# A two-helix minibinder against tetratricopeptide repeat protein 9C

A cysteine, flanked by leucines and a tyrosine, sits in the middle of the helical surface that this minibinder was modelled against. The target was tetratricopeptide repeat protein 9C isoform X2, from Euteleostomi, possibly just one domain of it. All structures and binding effects here were inferred by computation, not observed.

Target: MAAQAFGREQPPVTPEQERALHGTQTDCYNNLAACLLHMEPVNYERVKEYSLKVLERQPENPKALYRAGVAAYHLRDYDQARHYLMAASCSQPRDANVKRYLQLTESQLSTYHQKEKQLYMGMFS

Starting binder: MIRVLIKLLRRIAIFLFSIPSSDDDDDHDHDDDDDDDASDEKKREKVEEAEALFRYLEKLLDA

Modelled complex:
């Protein structure tokens, strides 16, 4: 009842302010990821971090999915890259960059699975 | 207080959007200068400053 009486000076956050806050935070993350991706050298860990923050609120955002996938690819996380790039492809099936990174990612995964299979066969020999 | 934070965040987002990415041709007409490494370094510094300010504001919002 009086639990929050002394918090009267702190401004209450209205639903509209909460939506504006989350929307603006998401825009900052999205725009940071875009900026970082164009810098040299590219900090792919930061690009991925910020893209994932966008996806927390906008799980189907096509640019965030693409950037998360590209960043994961360059960080050599090929399973994650495939996951995000496949999702981006659903929204933008004609995007040449999405297709190119999917092809690169599948090639890496194919090579990795072949090496993993050979290792298992050697362990049984 | 929250209104000020939202306004600052919005200004950061707008600033980051304006760094040359979407409309990178501002029209050729310019002074052809010398796009030197100093200019690219200034852009990187501006992005990093905006990132630092944004992360600081995020900490304030979590408090």
């Amino acid at each position: 009842m009086a639990a929050q009486a002394f918090g009267r000076e702190q401004p209450p956050v209205t639903p509209e302010q909460e939506r504006a806050l989350h929307g603006t935070q998401t825009d900052c993350y999205n725009n940071l990821a875009a900026c970082l991706l164009h810098m040299e050298p590219v900090n792919y860990e930061r690009v991925k971090e910020y893209s994932l923050k966008v996806l927390e609120r906008q799980p189907e955002n096509p640019k965030a999915l693409y950037r998360a996938g590209v960043a994961a690819y360059h960080l050599r996380d090929y399973d994650q890259a495939r996951h995000y790039l496949m999702a981006a492809s659903c929204s933008q099936p004609r995007d040449a960059n999405v297709k190119r990174y999917l092809q690169l990612t599948e090639s890496q995964l194919s090579t990795y699975h072949q090496k993993e299979k050979q290792l298992y066969m050697g362990m049984f020999s | 207080m929250i209104r000020v934070l939202i306004k600052l965040l919005r200004r950061i987002a707008i600033f980051l959007f304006s760094i040359p990415s979407s409309d990178d041709d501002d029209d050729h007409d310019h002074d052809d200068d010398d796009d030197d490494d100093a200019s690219d370094e200034k852009k990187r510094e501006k992005v990093e400053e905006a990132e630092a300010l944004f992360r600081y504001l995020e900490k304030l919002l979590d408090a």

That cysteine is target C28. The 63-residue binder laid its first helix along the target from Q17 to C35, while its second ran back from target M39 to L21, passing R46, E49 and Y50. Each step edited the current lead and was compared with it. Edited positions always belong to the binder.

## Step 1: L9F, D23F and E48R

Binder L9 rested against target T24 and C28, while D23 and E48 had no steady partners. In the triple mutant, predicted binding was enhanced, and it became the current lead.

F9 kept both contacts and extended to target L21 and Q25. F23 met target H38, and R48 lay against M39. Broader coverage and the removal of acidic groups could both have helped, but no edit was isolated.

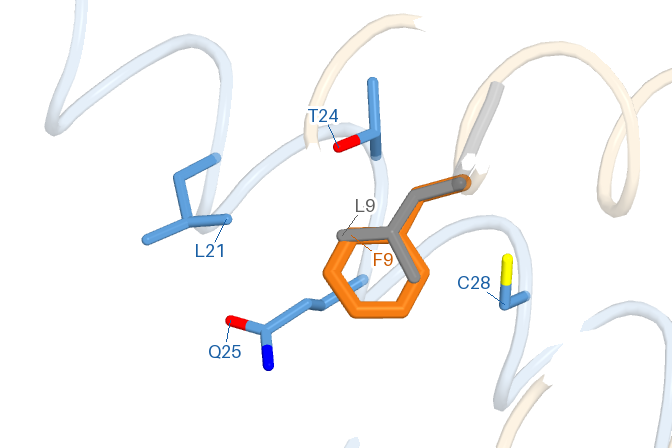
L9F beside target L21, T24, Q25 and C28, with the old side chain in gray, the new one in orange and target residues in blue. Throughout, dashed lines are the polar contacts of just the one model drawn; the text follows the consensus of the predictions, so the two can differ.

## Step 2: R44S, R55L and E58L

Binder R44 touched target M39, hydrogen-bonded to the H38 backbone and formed a salt bridge with E40. R55 bonded to target E49 and Y50 but sat near the like-charged R46. E58 hydrogen-bonded to target Y29. Given these edits, the binder was expected to bind no differently, and the lead stood.

S44 kept only target M39, L55 grazed R46 and Y50, and L58 settled against Q25 and Y29. Either the lost polar bonds were worth little, as is common near solvent, or gains offset losses.

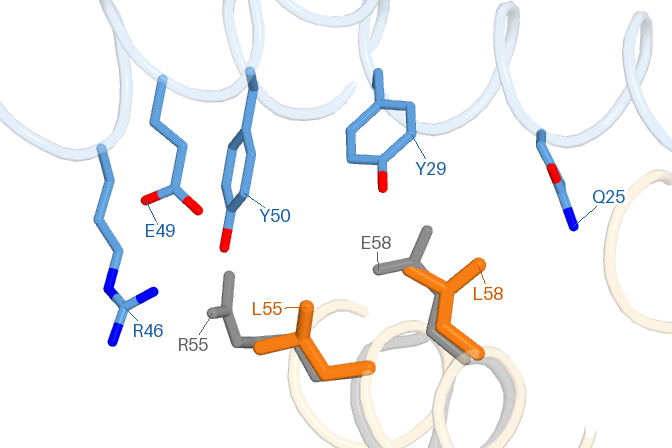
R55L and E58L with target Q25, Y29, R46, E49 and Y50.

## Step 3: F9H and R44E

Binder F9 covered target L21, T24, Q25 and C28, and R44 engaged H38, M39 and E40. This variant's computed binding was weaker than the current lead's, and it was dropped.

H9 lost target L21. E44 touched target M39 and bonded to the E40 backbone, without a salt bridge. A polar ring on a largely nonpolar patch, or an acid beside an acid, could explain the decline.

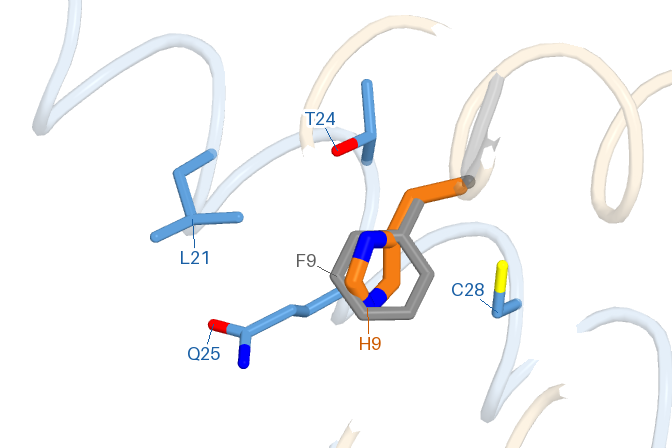
F9H with target L21, T24, Q25 and C28.

## Step 4: R44W and F54W

Binder R44 lay by target H38, M39 and E40, while F54 sat centrally against C28, Y29 and L32. Taken together, the tryptophans appeared to disfavor binding strongly in the prediction, and neither was kept.

The complex could not be modelled reliably, leaving no new contacts to read. An indole may be too large for the central position, although R44W could also have contributed.

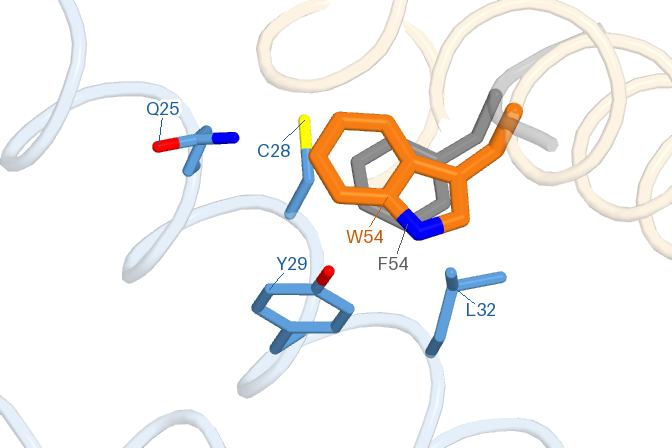
F54W with target Q25, C28, Y29 and L32.

## Step 5: R3H and R55E

Binder R3 only brushed target Q17, and R55 lay among R46, E49 and Y50. In this mutant, predicted binding was preserved, so the lead remained.

H3 had no steady partner, and E55 kept the hydrogen bond to target Y50. With target charges of both signs nearby, reversing this charge may simply have exchanged one mixed environment for another.

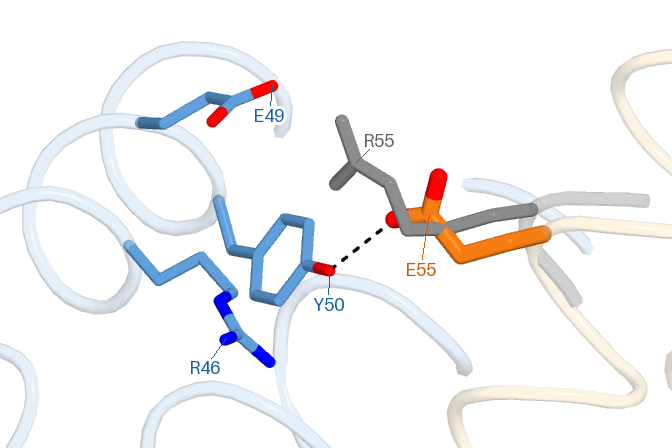
R55E with target R46, E49 and Y50.

## Step 6: P20F and E58L

Binder P20 touched target A34 and C35, and E58 lay against Y29 with a hydrogen bond. With both replaced, the binder was predicted to bind better, and this became the current lead.

F20 covered target A34 and H38, while L58 met Q25 and Y29. Replacing a proline may have steadied the first helix as well as adding aromatic contact. E58L had appeared in step 2 without a net gain, which points toward P20F, though different accompanying edits leave the credit uncertain.

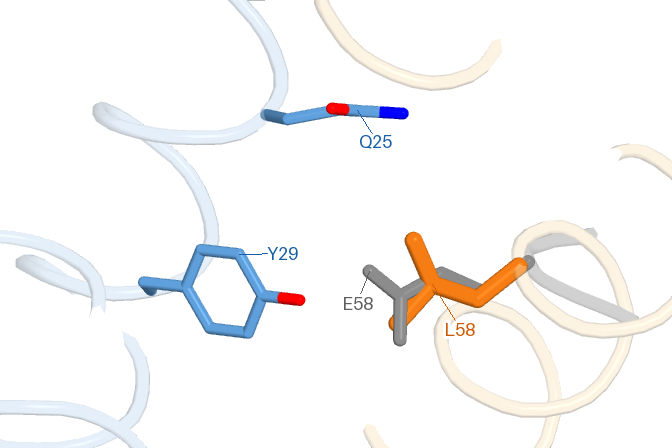
E58L with target Q25 and Y29.

## Step 7: I2L, F17G and D24E

Binder I2 contacted target Q17 and L21. F17 skimmed target N31, and D24 skimmed H38. The variant's modelled binding was on par with the current lead's, and it was not adopted.

L2 added target V13, E24 hydrogen-bonded to H38, and G17 stayed marginally near N31. Losing a whole ring at no net cost suggested that binder F17 contributed little.

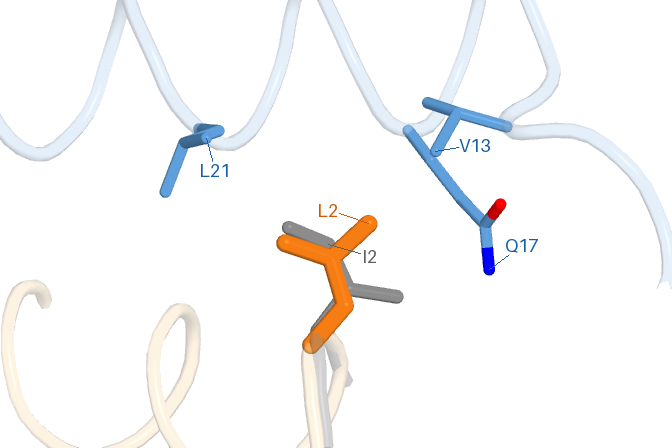
I2L with target V13, Q17 and L21.

## Step 8: D24E and R44S

Binder D24 hardly reached target H38, whereas R44 engaged H38, M39 and E40. As a pair, the edits appeared neutral for predicted binding and were left behind.

The longer E24 again bonded to target H38, and S44 retained only M39. The new bond might have compensated for those lost, but step 2 had tolerated serine without it.

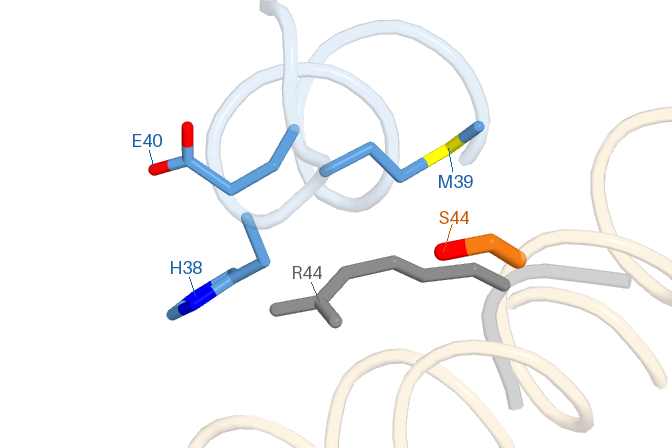
R44S with target H38, M39 and E40.

## Step 9: M1S and R55I

Binder M1 leaned on target F6, and R55 bonded to E49 and Y50 beside R46. The double mutant preserved computed binding, leaving the lead in place.

S1 scarcely met target F6, and I55 scarcely met Y50. The terminal contact was probably minor, and losing the arginine's bonds may have been balanced by relief from target R46's repulsion.

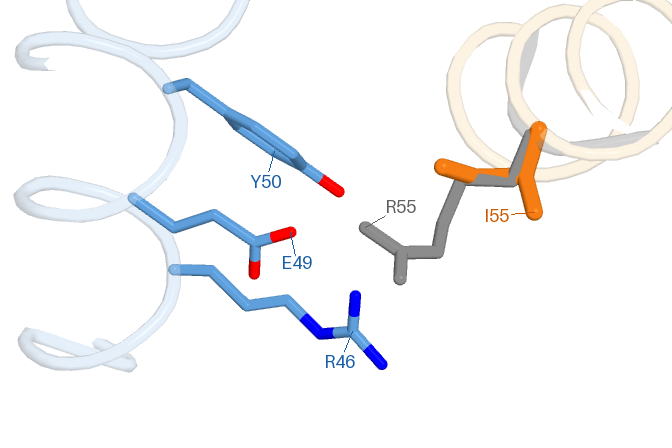
R55I with target R46, E49 and Y50.

## Step 10: R3N, R44S and A50L

Binder R3 grazed target Q17, R44 engaged H38 through E40, and A50 had no steady contact. With these changes, the binder was expected to bind much as before, and the lead stayed.

N3 hydrogen-bonded to target Q17 and S44 touched M39. Binder L50 still found no partner, so its added hydrophobic surface apparently went unused at the interface.

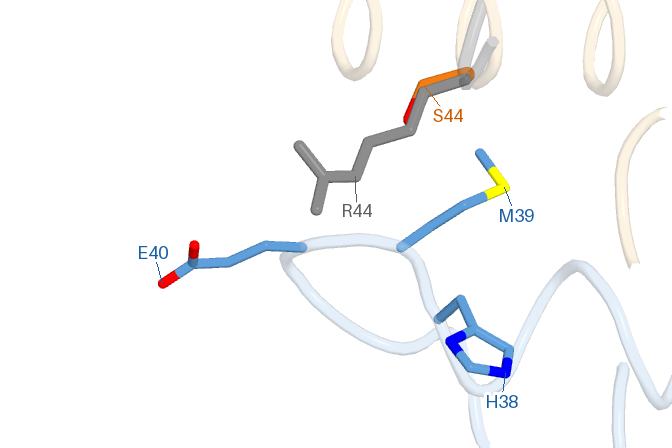
R44S near target H38, M39 and E40.

## Step 11: L16Y and V47N

Binder L16 nestled against target N31, L32 and C35, and V47 against C35 and M39. This variant's predicted binding was far weaker than the current lead's, and it was discarded.

The binder shifted. Y16 had no steady contact, while N47 left target M39 and bonded to the C35 backbone. Binder I6 and F9 both lost target L21, so the disturbance reached well along the helix. A bulky phenol and a polar amide probably fitted poorly where compact aliphatic groups had enclosed target C35, though their shares were not separated.

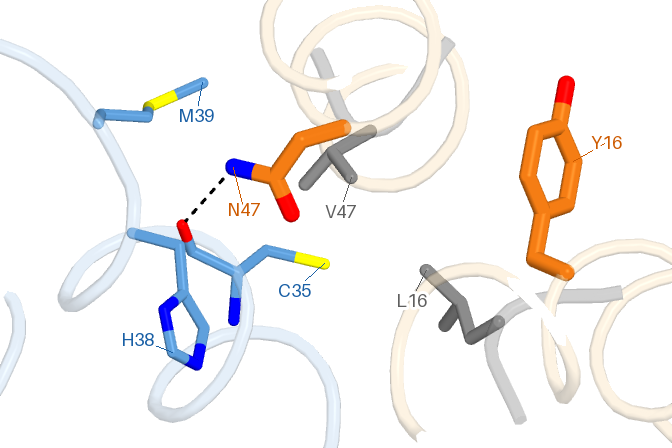
V47N and L16Y with target C35, H38 and M39, the old binder laid onto the new pose.

## Step 12: R3D, F9M and F17G

Binder F9 spanned target L21, T24, Q25 and C28, while R3 and F17 only brushed Q17 and N31, respectively. Together, the edits appeared neutral in the binding prediction and were not retained.

D3 bonded to target Q17, and G17 remained marginal. M9 kept only target T24 and Q25, and binder R10 lost T24. The contacts do not explain why this cost nothing overall. Since M9 also lacked target L21, that loss alone was unlikely to account for step 3.

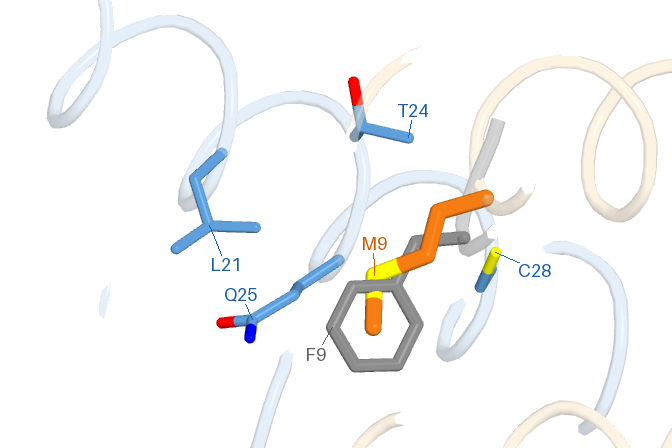
F9M with target L21, T24, Q25 and C28.

## Step 13: M1H, R55Y and L61A

Binder M1 touched target F6, R55 lay among R46, E49 and Y50, and L61 touched L21. Predicted binding was preserved in the mutant, and the lead was unchanged.

Y55 rested against target Y50 and hydrogen-bonded to it. H1 and A61 only grazed target Q10 and Q25, respectively, and binder L58 lost Y29. The ends of the binder seemed forgiving, unless the tyrosine masked a loss.

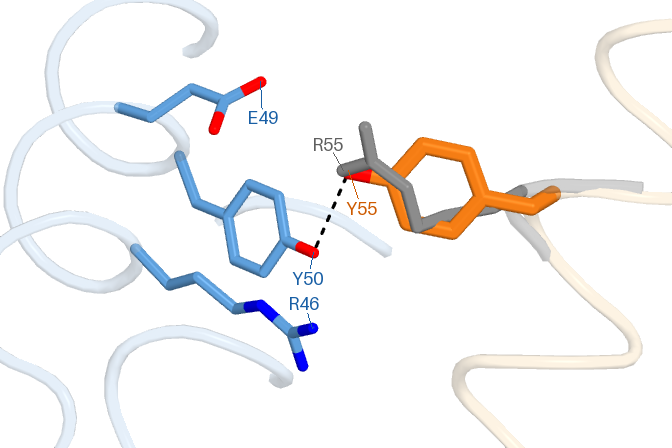
R55Y with target R46, E49 and Y50.

## Step 14: R44S, E45R and R55I

Binder R44 and R55 formed salt bridges with target E40 and E49, respectively, while E45 had no steady partner. Given all three edits, the binder was predicted to bind about equally well, and the lead held.

S44 and I55 made only faint contact with target M39 and Y50, R45 found none, and binder F54 gained Q25. As in step 2, both salt bridges seemed dispensable.

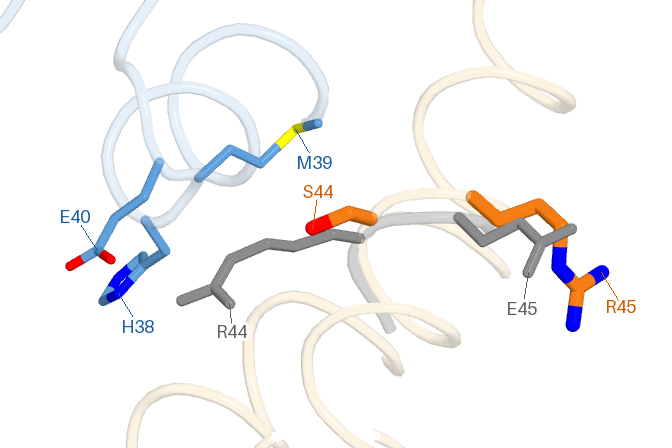
R44S and E45R with target H38, M39 and E40.

## Step 15: M1K and R3H

Binder M1 rested on target F6, and R3 skimmed Q17. The variant's computed binding matched the current lead's, and it was set aside.

Neither K1 nor H3 held a steady contact, further suggesting that these positions did little to anchor the binder.

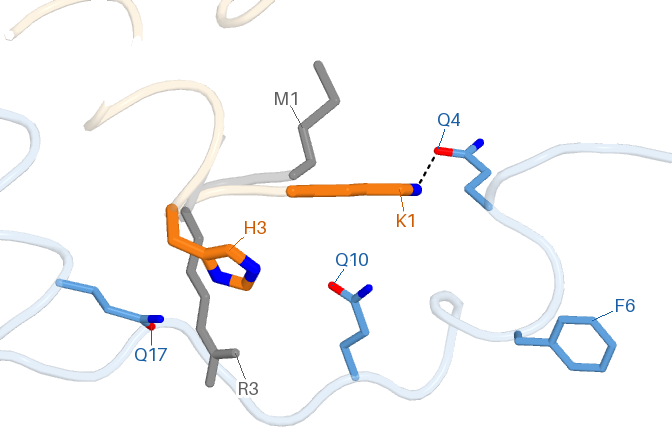
M1K and R3H with target Q4, F6, Q10 and Q17.

## Step 16: I6S, F9M and V47Y

Binder I6 covered target Q17, A20 and L21. F9 covered target L21, T24, Q25 and C28, and V47 met C35 and M39. In combination, the edits appeared to disfavor modelled binding and were rejected.

S6 kept only target L21, and M9 only T24 and Q25. Y47 added target L32 and L36, with a hydrogen bond to the L32 backbone, but binder L16 lost C35 and R10 lost T24. F9M had been tolerated in step 12, so suspicion fell on the shrunken side chain at 6 or crowding at 47.

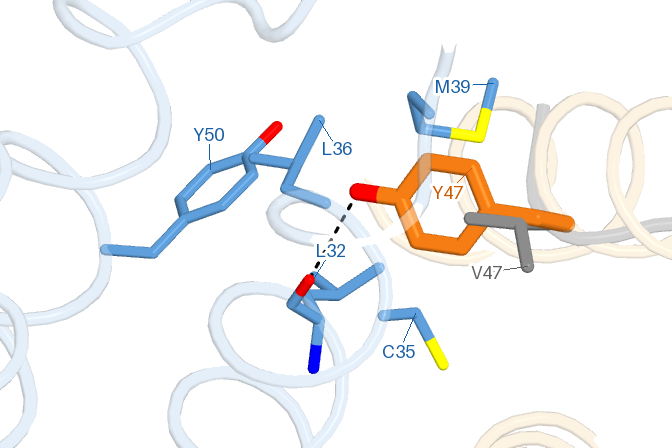
V47Y with target L32, C35, L36, M39 and Y50.

## Step 17: R3Q, F17Y and R44Y

Binder R3 and F17 lightly touched target Q17 and N31, respectively, and R44 engaged H38 through E40. The mutant preserved predicted binding and did not replace the lead.

Q3 and Y17 stayed marginal. Y44 lay against target M39 and E40 and bonded to the E40 backbone. Room for an aromatic ring here made F54W the likelier, though unproven, cause in step 4.

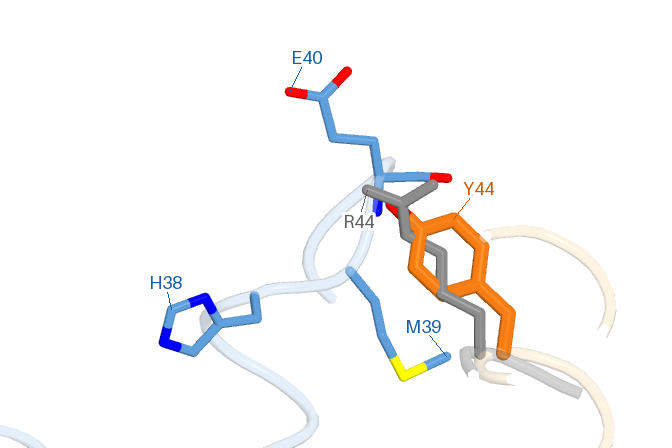
R44Y with target H38, M39 and E40.

## Step 18: L16N and E51V

Binder L16 contacted target N31, L32 and C35. E51 lay against target L32 and Y50, with a salt bridge to R46 and a hydrogen bond to Y50. Given these edits, the binder was expected to bind far worse, and the lead stood.

No trustworthy arrangement of the complex emerged. Asparagine would put a polar group against target L32 and C35, and valine could make neither of the glutamate's bonds. Either might have been responsible, although both variants that replaced binder L16 fared very poorly.

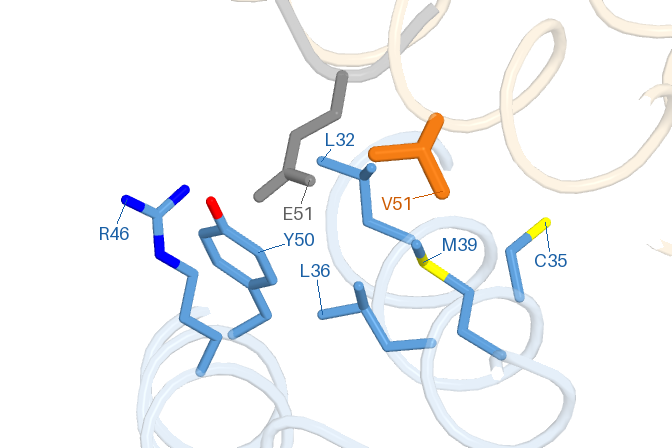
E51V with target L32, C35, L36, M39, R46 and Y50.

## The resulting design

The best design was the lead from step 6, carrying L9F, P20F, D23F, E48R and E58L. It was predicted to bind better than the start, with a confidently modelled interface.

Final binder: MIRVLIKLFRRIAIFLFSIFSSFDDDDHDHDDDDDDDASDEKKREKVREAEALFRYLLKLLDA

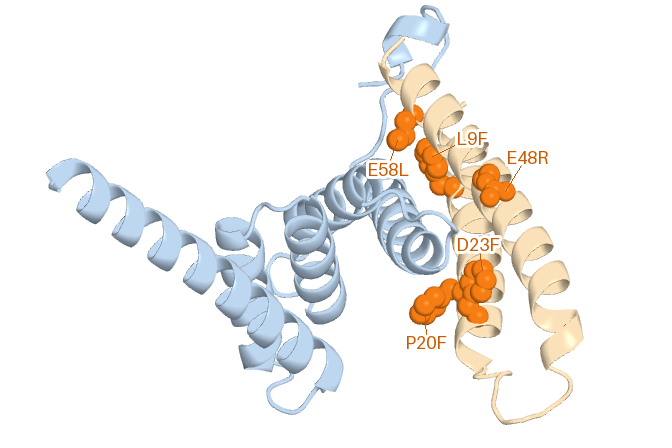
The whole final complex, with the target in pale blue, the binder in pale orange and side chains that differ from the start as orange spheres.

## What the predictions favor

The predictions favored a nonpolar core over target L21, C28, L32 and C35. On the binder, that meant medium aliphatic residues at 6 and 16, a compact valine at 47 and phenylalanine at 54, with E51 pairing with target R46 and Y50. Every variant that disturbed these positions fared worse, although each changed several residues at once.

Gains came with wider hydrophobic coverage: phenylalanine at binder 9, phenylalanines at 20 and 23 around target H38, and leucine at 58 against target Y29, along with R48 beside target M39. Methionine was also tolerated at binder 9.

Binder positions 1, 3, 17 and 55 accepted varied side chains, and 44 accepted serine or tyrosine. Extra hydrogen bonds at the rim brought no net gain. The predictions argued against polar or oversized side chains at binder 16 and 47, shrinking I6, enlarging F54, removing the acid at 51, and combining histidine at 9 with an acid at 44.